The target is an LXG domain-containing protein from Cohnella, possibly a single domain of it.

Target sequence: MEMVDRGQFIECLYREVGDMLSRAKQTYLTDSETLQKLDMVYGGVETIKHRFPSSEAWWEQAAAGLEEIRIRLVTMSENRLYTS

Starting antibody Fv, numbered sequentially along each chain: VH: DVQLQESGPSLVKPSQTLSLTCSVTGDSFFSFLWSWIRKFPGNRLEYMGFVSYDGLTHYNPSLKSRISITRDTSKNQYYLDLNSVTTEDTATYYCANQLLTYWGQGTLVTVSA VL: DIVLTQSPATLSVTPGNSVSLSCRASQSVSNYLHWYQQKSHESPRLLIKYANILASGIPSRFSGSGSGTDFTLSINSVETEDFGMYFCQQSTRPLLTFGGGTKLEIK

A model of the two together, with the target as the first chain:
Amino acid sequence: MEMVDRGQFIECLYREVGDMLSRAKQTYLTDSETLQKLDMVYGGVETIKHRFPSSEAWWEQAAAGLEEIRIRLVTMSENRLYTS
Amino acid sequence: DVQLQESGPSLVKPSQTLSLTCSVTGDSFFSFLWSWIRKFPGNRLEYMGFVSYDGLTHYNPSLKSRISITRDTSKNQYYLDLNSVTTEDTATYYCANQLLTYWGQGTLVTVSA
Amino acid sequence: DIVLTQSPATLSVTPGNSVSLSCRASQSVSNYLHWYQQKSHESPRLLIKYANILASGIPSRFSGSGSGTDFTLSINSVETEDFGMYFCQQSTRPLLTFGGGTKLEIK
Repeated sequence: MEMVDRGQFIECLYREVGDMLSRAKQTYLTDSETLQKLDMVYGGVETIKHRFPSSEAWWEQAAAGLEEIRIRLVTMSENRLYTS
Repeated sequence: DVQLQESGPSLVKPSQTLSLTCSVTGDSFFSFLWSWIRKFPGNRLEYMGFVSYDGLTHYNPSLKSRISITRDTSKNQYYLDLNSVTTEDTATYYCANQLLTYWGQGTLVTVSA
Repeated sequence: DIVLTQSPATLSVTPGNSVSLSCRASQSVSNYLHWYQQKSHESPRLLIKYANILASGIPSRFSGSGSGTDFTLSINSVETEDFGMYFCQQSTRPLLTFGGGTKLEIK
């Protein structure tokens, strides 16, 4: 029940979302333009760190962005399962 | 940082369509999904659904026959339409990002004859 | 849909005492469980994200614990500004859902 290290949390989320995005590309979960846009945001997480006033501010926005990618991929996956 | 503001009429008659606008400003490097939530009298929160900037939607099944969430990305605005309202749709309506870290101030909509 | 059940519905407390609020999920939500505070006439405010990570600007007297299906929000030494509604919310999958809330009120 100890506090999760924020750096460890975002690293785990980053890896999880990266794996989901790779599987989405392999299975053609959605169109290639959408996948490229998600991939650009995903790949940009580290490269835009300098635009934030602190690493805590960057951490909060990066975690939020990765989580939005995750939820979007889950939504598309569930939509595929429910439609023929 | 992101700022959200709801706008629309505060009074709607039964059987009409409730229509609200969420205006989004500020830096949104990572925000794709925009949600509508409502709070009923008695403090119950209900998640209504979301729209992505590119049009993917997901709706609460209890509202699916009546709800539409759309967007105009050129204006950075997101819209809620709820059809065939009754007095039970009286609530404070909020827009928020998907992670619900940024919320609008809320707008009370009363459904009354 | 994932149902979140909060207990108690109302909790009366004297300022200075500590309290714990419960949230139970109908199926595992892993650590994708978040806590919000809402005071009268205000928008909800994020307190805890991912079960136990304190949100920016939230006093350290707030803490969260749990994983899977059983979650707790703890407030150490309640202050008068802490009275209001508390909601849990899950983000494991869409549809996002809220608990029914716990009202924290002065005894």

All structures here are predicted, and the effect of each sequence change is inferred from the modelled interface rather than measured.

The first variant carries light-chain S56V, in CDR-L2, where the serine only grazes target E60. It performs on a par with the starting design in silico, so that design remains the baseline. The valine packs against target E56 and E60, but a nonpolar group probably gains little beside acidic side chains.

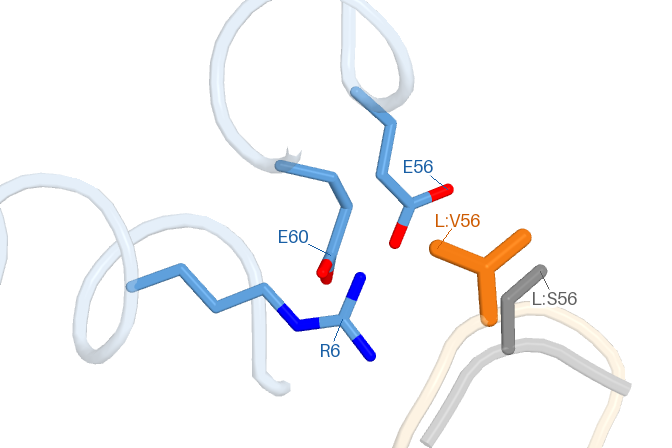
Light-chain S56V near target R6, E56 and E60, with the old side chain in gray, the new one in orange and target residues in blue. Only one of the repeated predictions is pictured each time, with dashes for its possible hydrogen bonds; some don't hold up in repeat predictions, and the text doesn't count them.

Heavy-chain S31G removes a CDR-H1 side chain that lightly touches target E68. Predicted binding is essentially unchanged, and the serine stays. Glycine keeps the faint contact, suggesting that the hydroxyl contributes little.

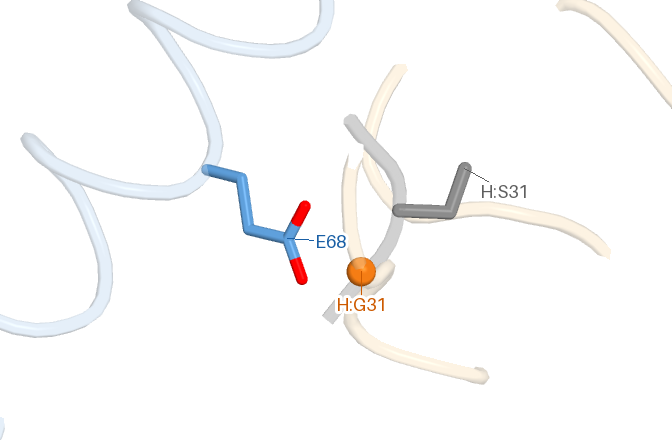
Heavy-chain S31G beside target E68.

In CDR-H3, heavy-chain L99I replaces a leucine that rests against target A64 and E67. The variant matches the baseline in silico and is set aside. Isoleucine reaches the same residues, so either branching pattern seems to fit, although light-chain K49 and I53 lose contact with target W59.

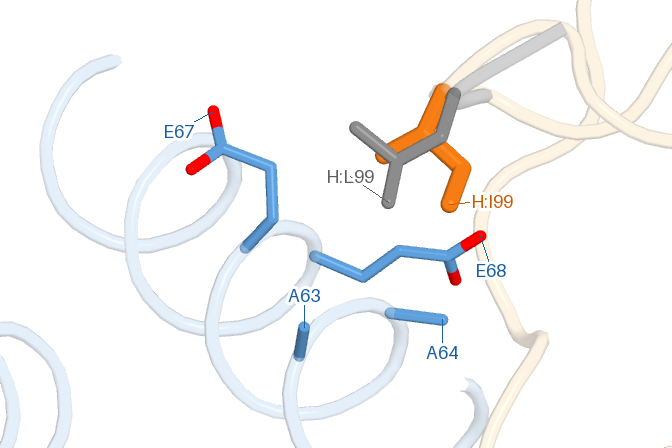
Heavy-chain L99I with target A63, A64, E67 and E68.

Heavy-chain Y53S shortens a CDR-H2 residue that lies against target K37. The replacement is predicted neither to strengthen nor to weaken binding, and it is not kept. Serine scarcely reaches K37, which implies that the ring's packing there matters little in this baseline.

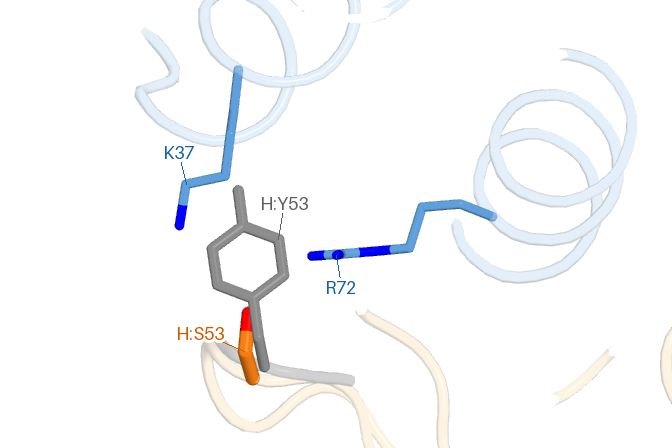
Heavy-chain Y53S near target K37 and R72.

Light-chain N31T alters a CDR-L1 asparagine in marginal contact with target F9. The result is level with the baseline in silico, so asparagine remains. Threonine is just as peripheral, and neither small polar residue appears to make use of the aromatic surface.

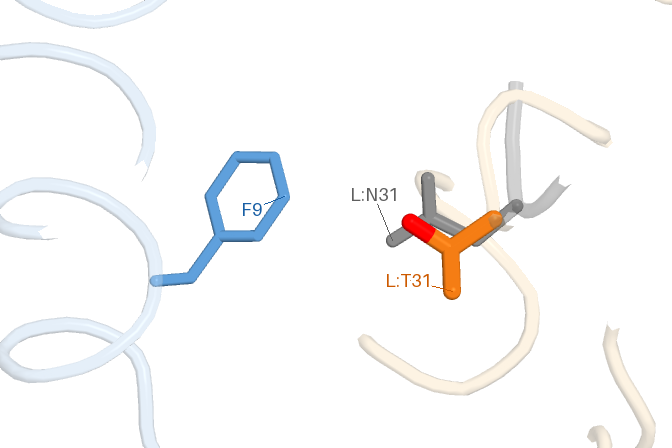
Light-chain N31T beside target F9.

In CDR-L3, light-chain T92S changes a residue that forms a backbone hydrogen bond with target R70. Predicted binding holds steady, and the baseline stands. Serine preserves the bond, as expected for an interaction that does not use the threonine methyl group.

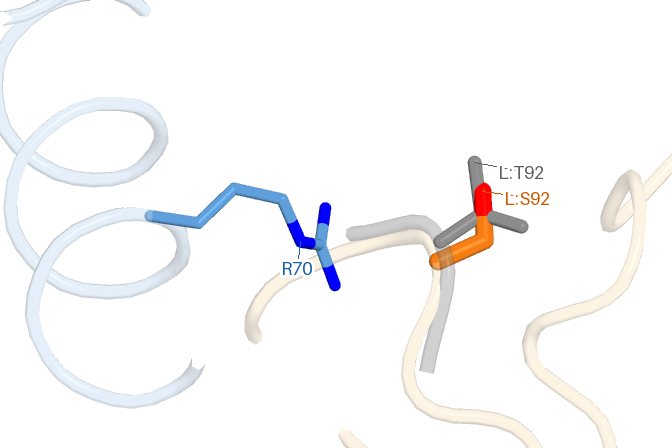
Light-chain T92S beside target R70.

Next along that loop, light-chain R93L replaces an arginine that brushes target I71, V74 and E78. This variant ties with the baseline in silico and is not adopted. Leucine touches I71 and E78 only lightly, probably burying too little surface to benefit from being nonpolar.

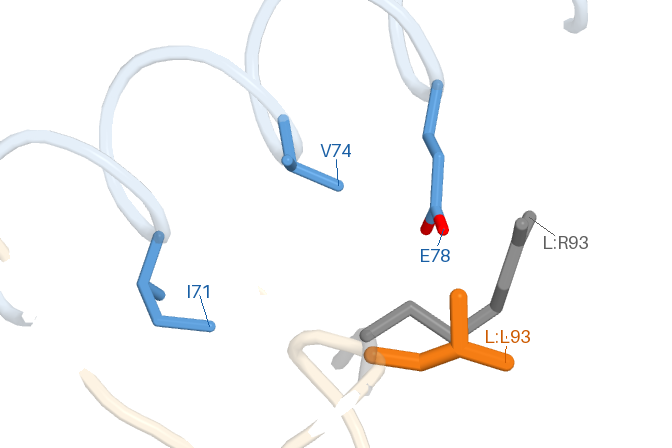
Light-chain R93L with target I71, V74 and E78.

Light-chain Y32R replaces a CDR-L1 tyrosine that hydrogen-bonds to target E16 and packs against E67 and R70. The variant outperforms the baseline in silico and takes its place. Arginine forms salt bridges with target E16 and E67 while still packing against R70. Its long side chain places a positive charge within reach of these glutamates, which likely outweighs both repulsion from R70 and the loss of a hydrogen bond between light-chain S91 and target E67.

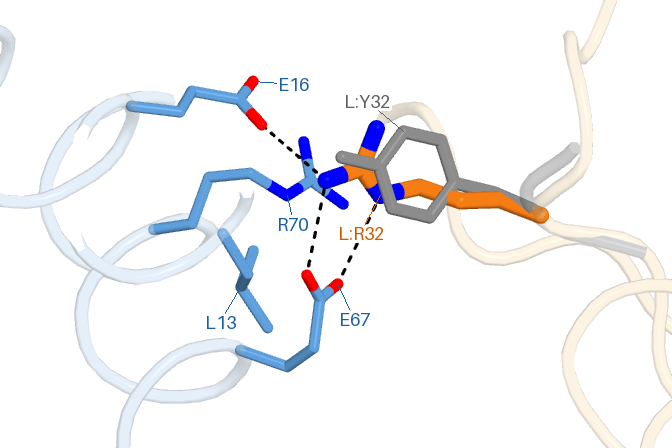
Light-chain Y32R among target L13, E16, E67 and R70.

With that arginine in place, light-chain L54V shortens a CDR-L2 residue that makes a backbone hydrogen bond with target R6. There is no appreciable change in predicted binding, and leucine is retained. The bond survives with valine, presumably because it depends little on the side chain.

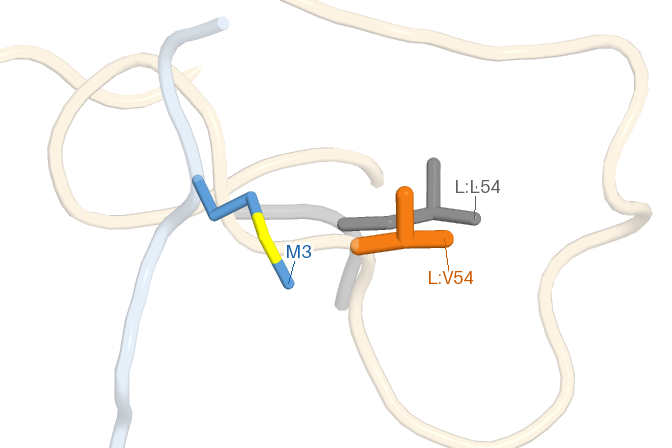
Light-chain L54V near target M3.

Light-chain P94L replaces the CDR-L3 proline that sits against target V74, T75 and E78. It is predicted to weaken binding and is discarded. Leucine packs against the same residues, so the contacts do not explain the decline. One possibility is that proline, whose ring restricts the backbone, holds the loop in a favorable shape.

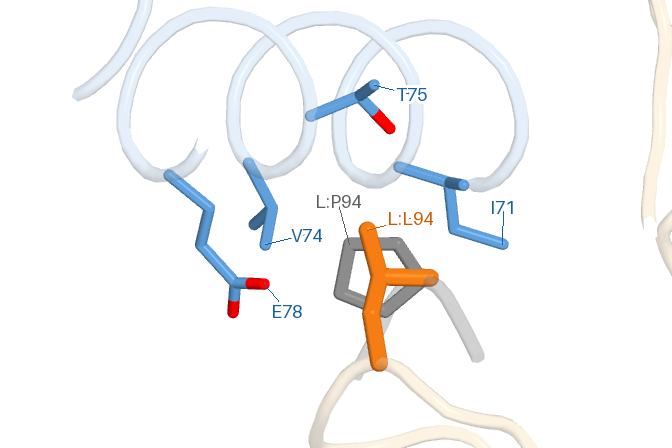
Light-chain P94L with target I71, V74, T75 and E78.

Heavy-chain L56R puts a charge in CDR-H2, where leucine packs against target R72 and T75. The variant underperforms the baseline in silico, so leucine stays. Arginine gains a salt bridge with target D31, but it loses the packing on T75 and brings its positive charge close to R72. Those costs may exceed the value of the new ion pair.

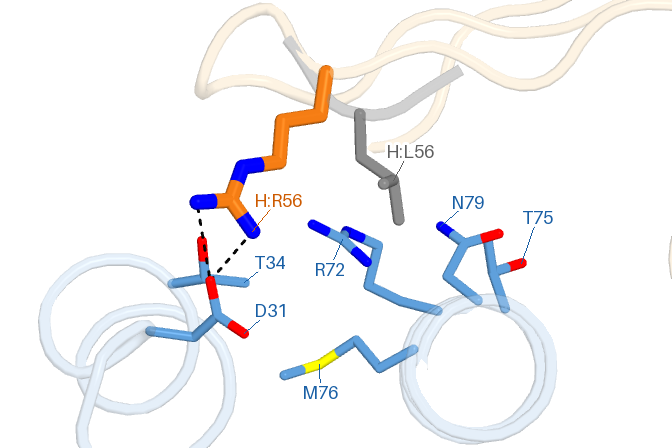
Heavy-chain L56R among target D31, T34, R72, T75, M76 and N79.

Heavy-chain Y53R revisits the tyrosine that lies against target K37. Predicted binding is much as before, and the replacement is dropped. Arginine finds no stable partner, and hydrogen bonds from heavy-chain D54 to target T34 and from heavy-chain Y102 to target Q61 disappear. As with serine, giving up the tyrosine's packing seems to cost little at this stage.

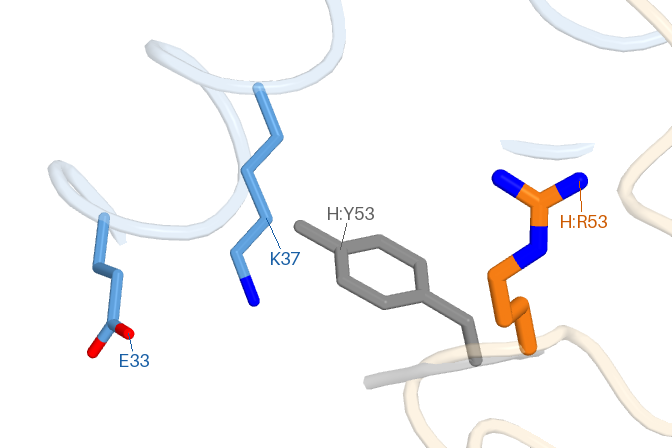
Heavy-chain Y53R near target E33 and K37.

In CDR-H1, heavy-chain F32L replaces a phenylalanine that, in the current baseline, packs against target L38, E68, I69 and R72 and makes a backbone hydrogen bond with E68. The replacement is predicted to strengthen binding, and the variant becomes the baseline. Leucine keeps the bond and the packing on E68 and I69, but trades L38 and R72 for K37 and V41.

The neighboring loops adjust as well. Heavy-chain S52 now hydrogen-bonds to target R72, and heavy-chain Y53 packs against target L38 and bonds to the backbone of T34, while CDR-H3 loses some packing. A plausible reading is that the smaller hydrophobic side chain still fills its site between the target helices while leaving CDR-H2 room to settle closer.

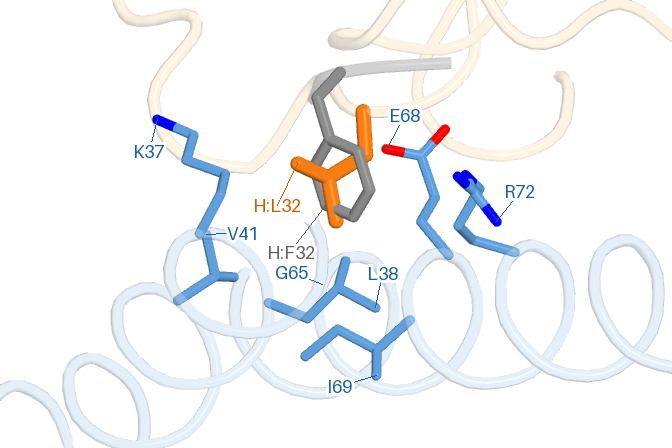
Heavy-chain F32L among target K37, L38, V41, G65, E68, I69 and R72.

Heavy-chain L56M changes the leucine lying across target R72 and T75. The variant is comparable to the new baseline in silico and is not carried forward. Methionine covers the same residues, so a flexible nonpolar chain of similar size appears to do the same job.

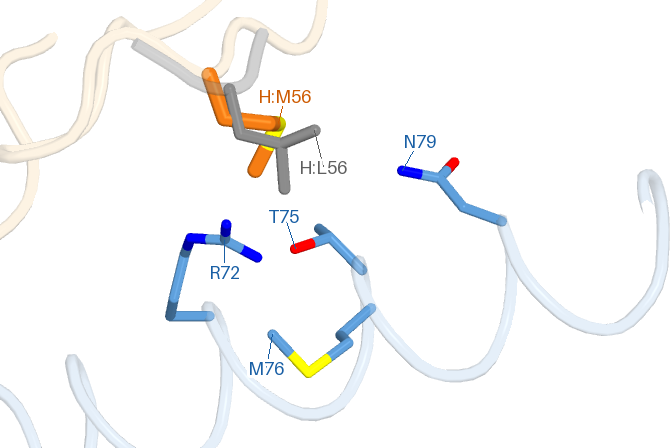
Heavy-chain L56M with target R72, T75, M76 and N79.

Light-chain R93V again replaces the arginine in loose contact with target I71, V74 and E78. It makes no clear difference to predicted binding, so arginine remains. Valine merely skims I71. Together with the leucine variant, this suggests that the interface depends little on this side chain.

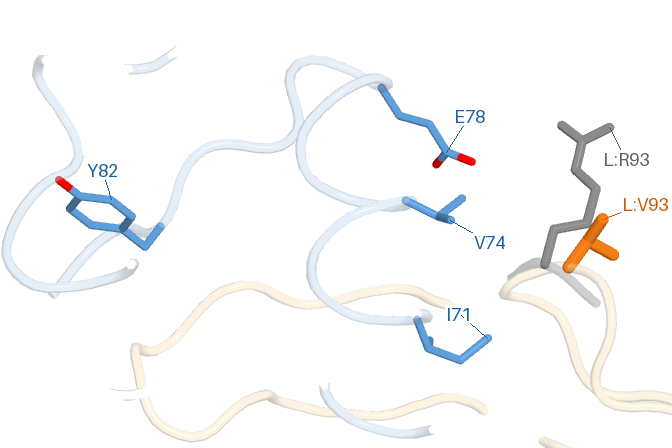
Light-chain R93V with target I71, V74, E78 and Y82.

Heavy-chain L56F substitutes an aromatic ring for the leucine on target R72 and T75. In silico, this variant outperforms the baseline and succeeds it. Phenylalanine keeps those contacts and extends to target N79, while heavy-chain F29 and F30 gain packing on target I48 and F52, respectively. A broad, uncharged ring probably covers this helix face more fully than leucine or methionine, without the repulsion that arginine brings.

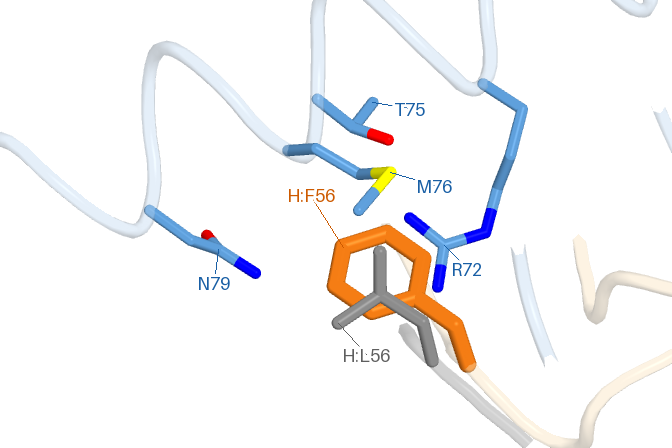
Heavy-chain L56F with target R72, T75, M76 and N79.

Heavy-chain S28L enlarges a CDR-H1 serine that has no consistent contact with the target. The variant underperforms in silico, leaving the baseline as it is. Leucine only just reaches target Q61. Meanwhile, heavy-chain F29 shifts from target V41 and G44 toward F52, and heavy-chain F30 loses its contact with F52. The added bulk may disturb the loop's aromatic packing while offering little in return.

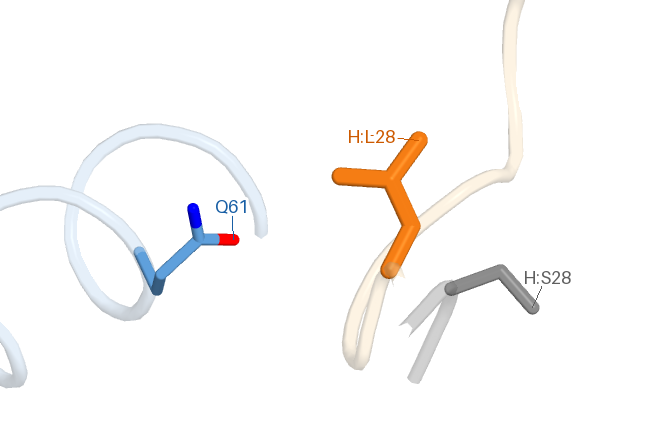
Heavy-chain S28L near target Q61.

The best design overall combines light-chain Y32R with heavy-chain F32L and L56F. It far outperforms the starting design in silico, and its interface is predicted with confidence.

Final sequence: VH: DVQLQESGPSLVKPSQTLSLTCSVTGDSFFSLLWSWIRKFPGNRLEYMGFVSYDGFTHYNPSLKSRISITRDTSKNQYYLDLNSVTTEDTATYYCANQLLTYWGQGTLVTVSA VL: DIVLTQSPATLSVTPGNSVSLSCRASQSVSNRLHWYQQKSHESPRLLIKYANILASGIPSRFSGSGSGTDFTLSINSVETEDFGMYFCQQSTRPLLTFGGGTKLEIK

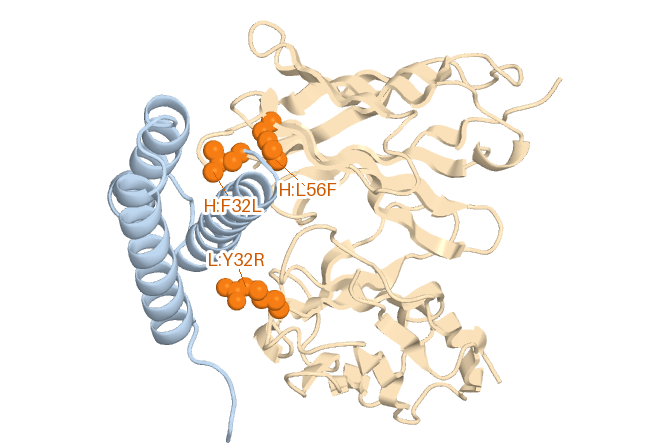
The final complex, with the target in pale blue, the binder in pale orange and the side chains that differ from the start as orange spheres.

For this largely helical target surface, the predictions favor hydrophobic packing by the heavy chain and a well-placed charge on the light chain. Heavy-chain F29 and F30, neither of which was varied, cover the patch around target V41, V45, I48 and F52. Heavy-chain position 32 does better with leucine than phenylalanine against target V41 and I69, and heavy-chain position 56 does best with an aromatic ring across target R72, T75 and N79. Light-chain position 32 favors arginine, which reaches target E16 and E67, and light-chain position 94 favors proline over leucine against target V74 and T75.

In the final model, heavy-chain D27 and D54 add salt bridges to target R51 and R72, and light-chain Y50 and I53 pack against target F9 and W59. Backbone hydrogen bonds tie CDR-H1 and CDR-H3 to target E68, CDR-L2 to target R6 and CDR-L3 to target R70. Conservative replacements at such backbone contacts, as at light-chain 54 and 92, bring no predicted gain, and neither do nonpolar side chains at peripheral sites such as light-chain 56 and 93. The predictions argue against arginine at heavy-chain 56 beside target R72, against a bulky leucine at heavy-chain 28, and against giving up the CDR-L3 proline.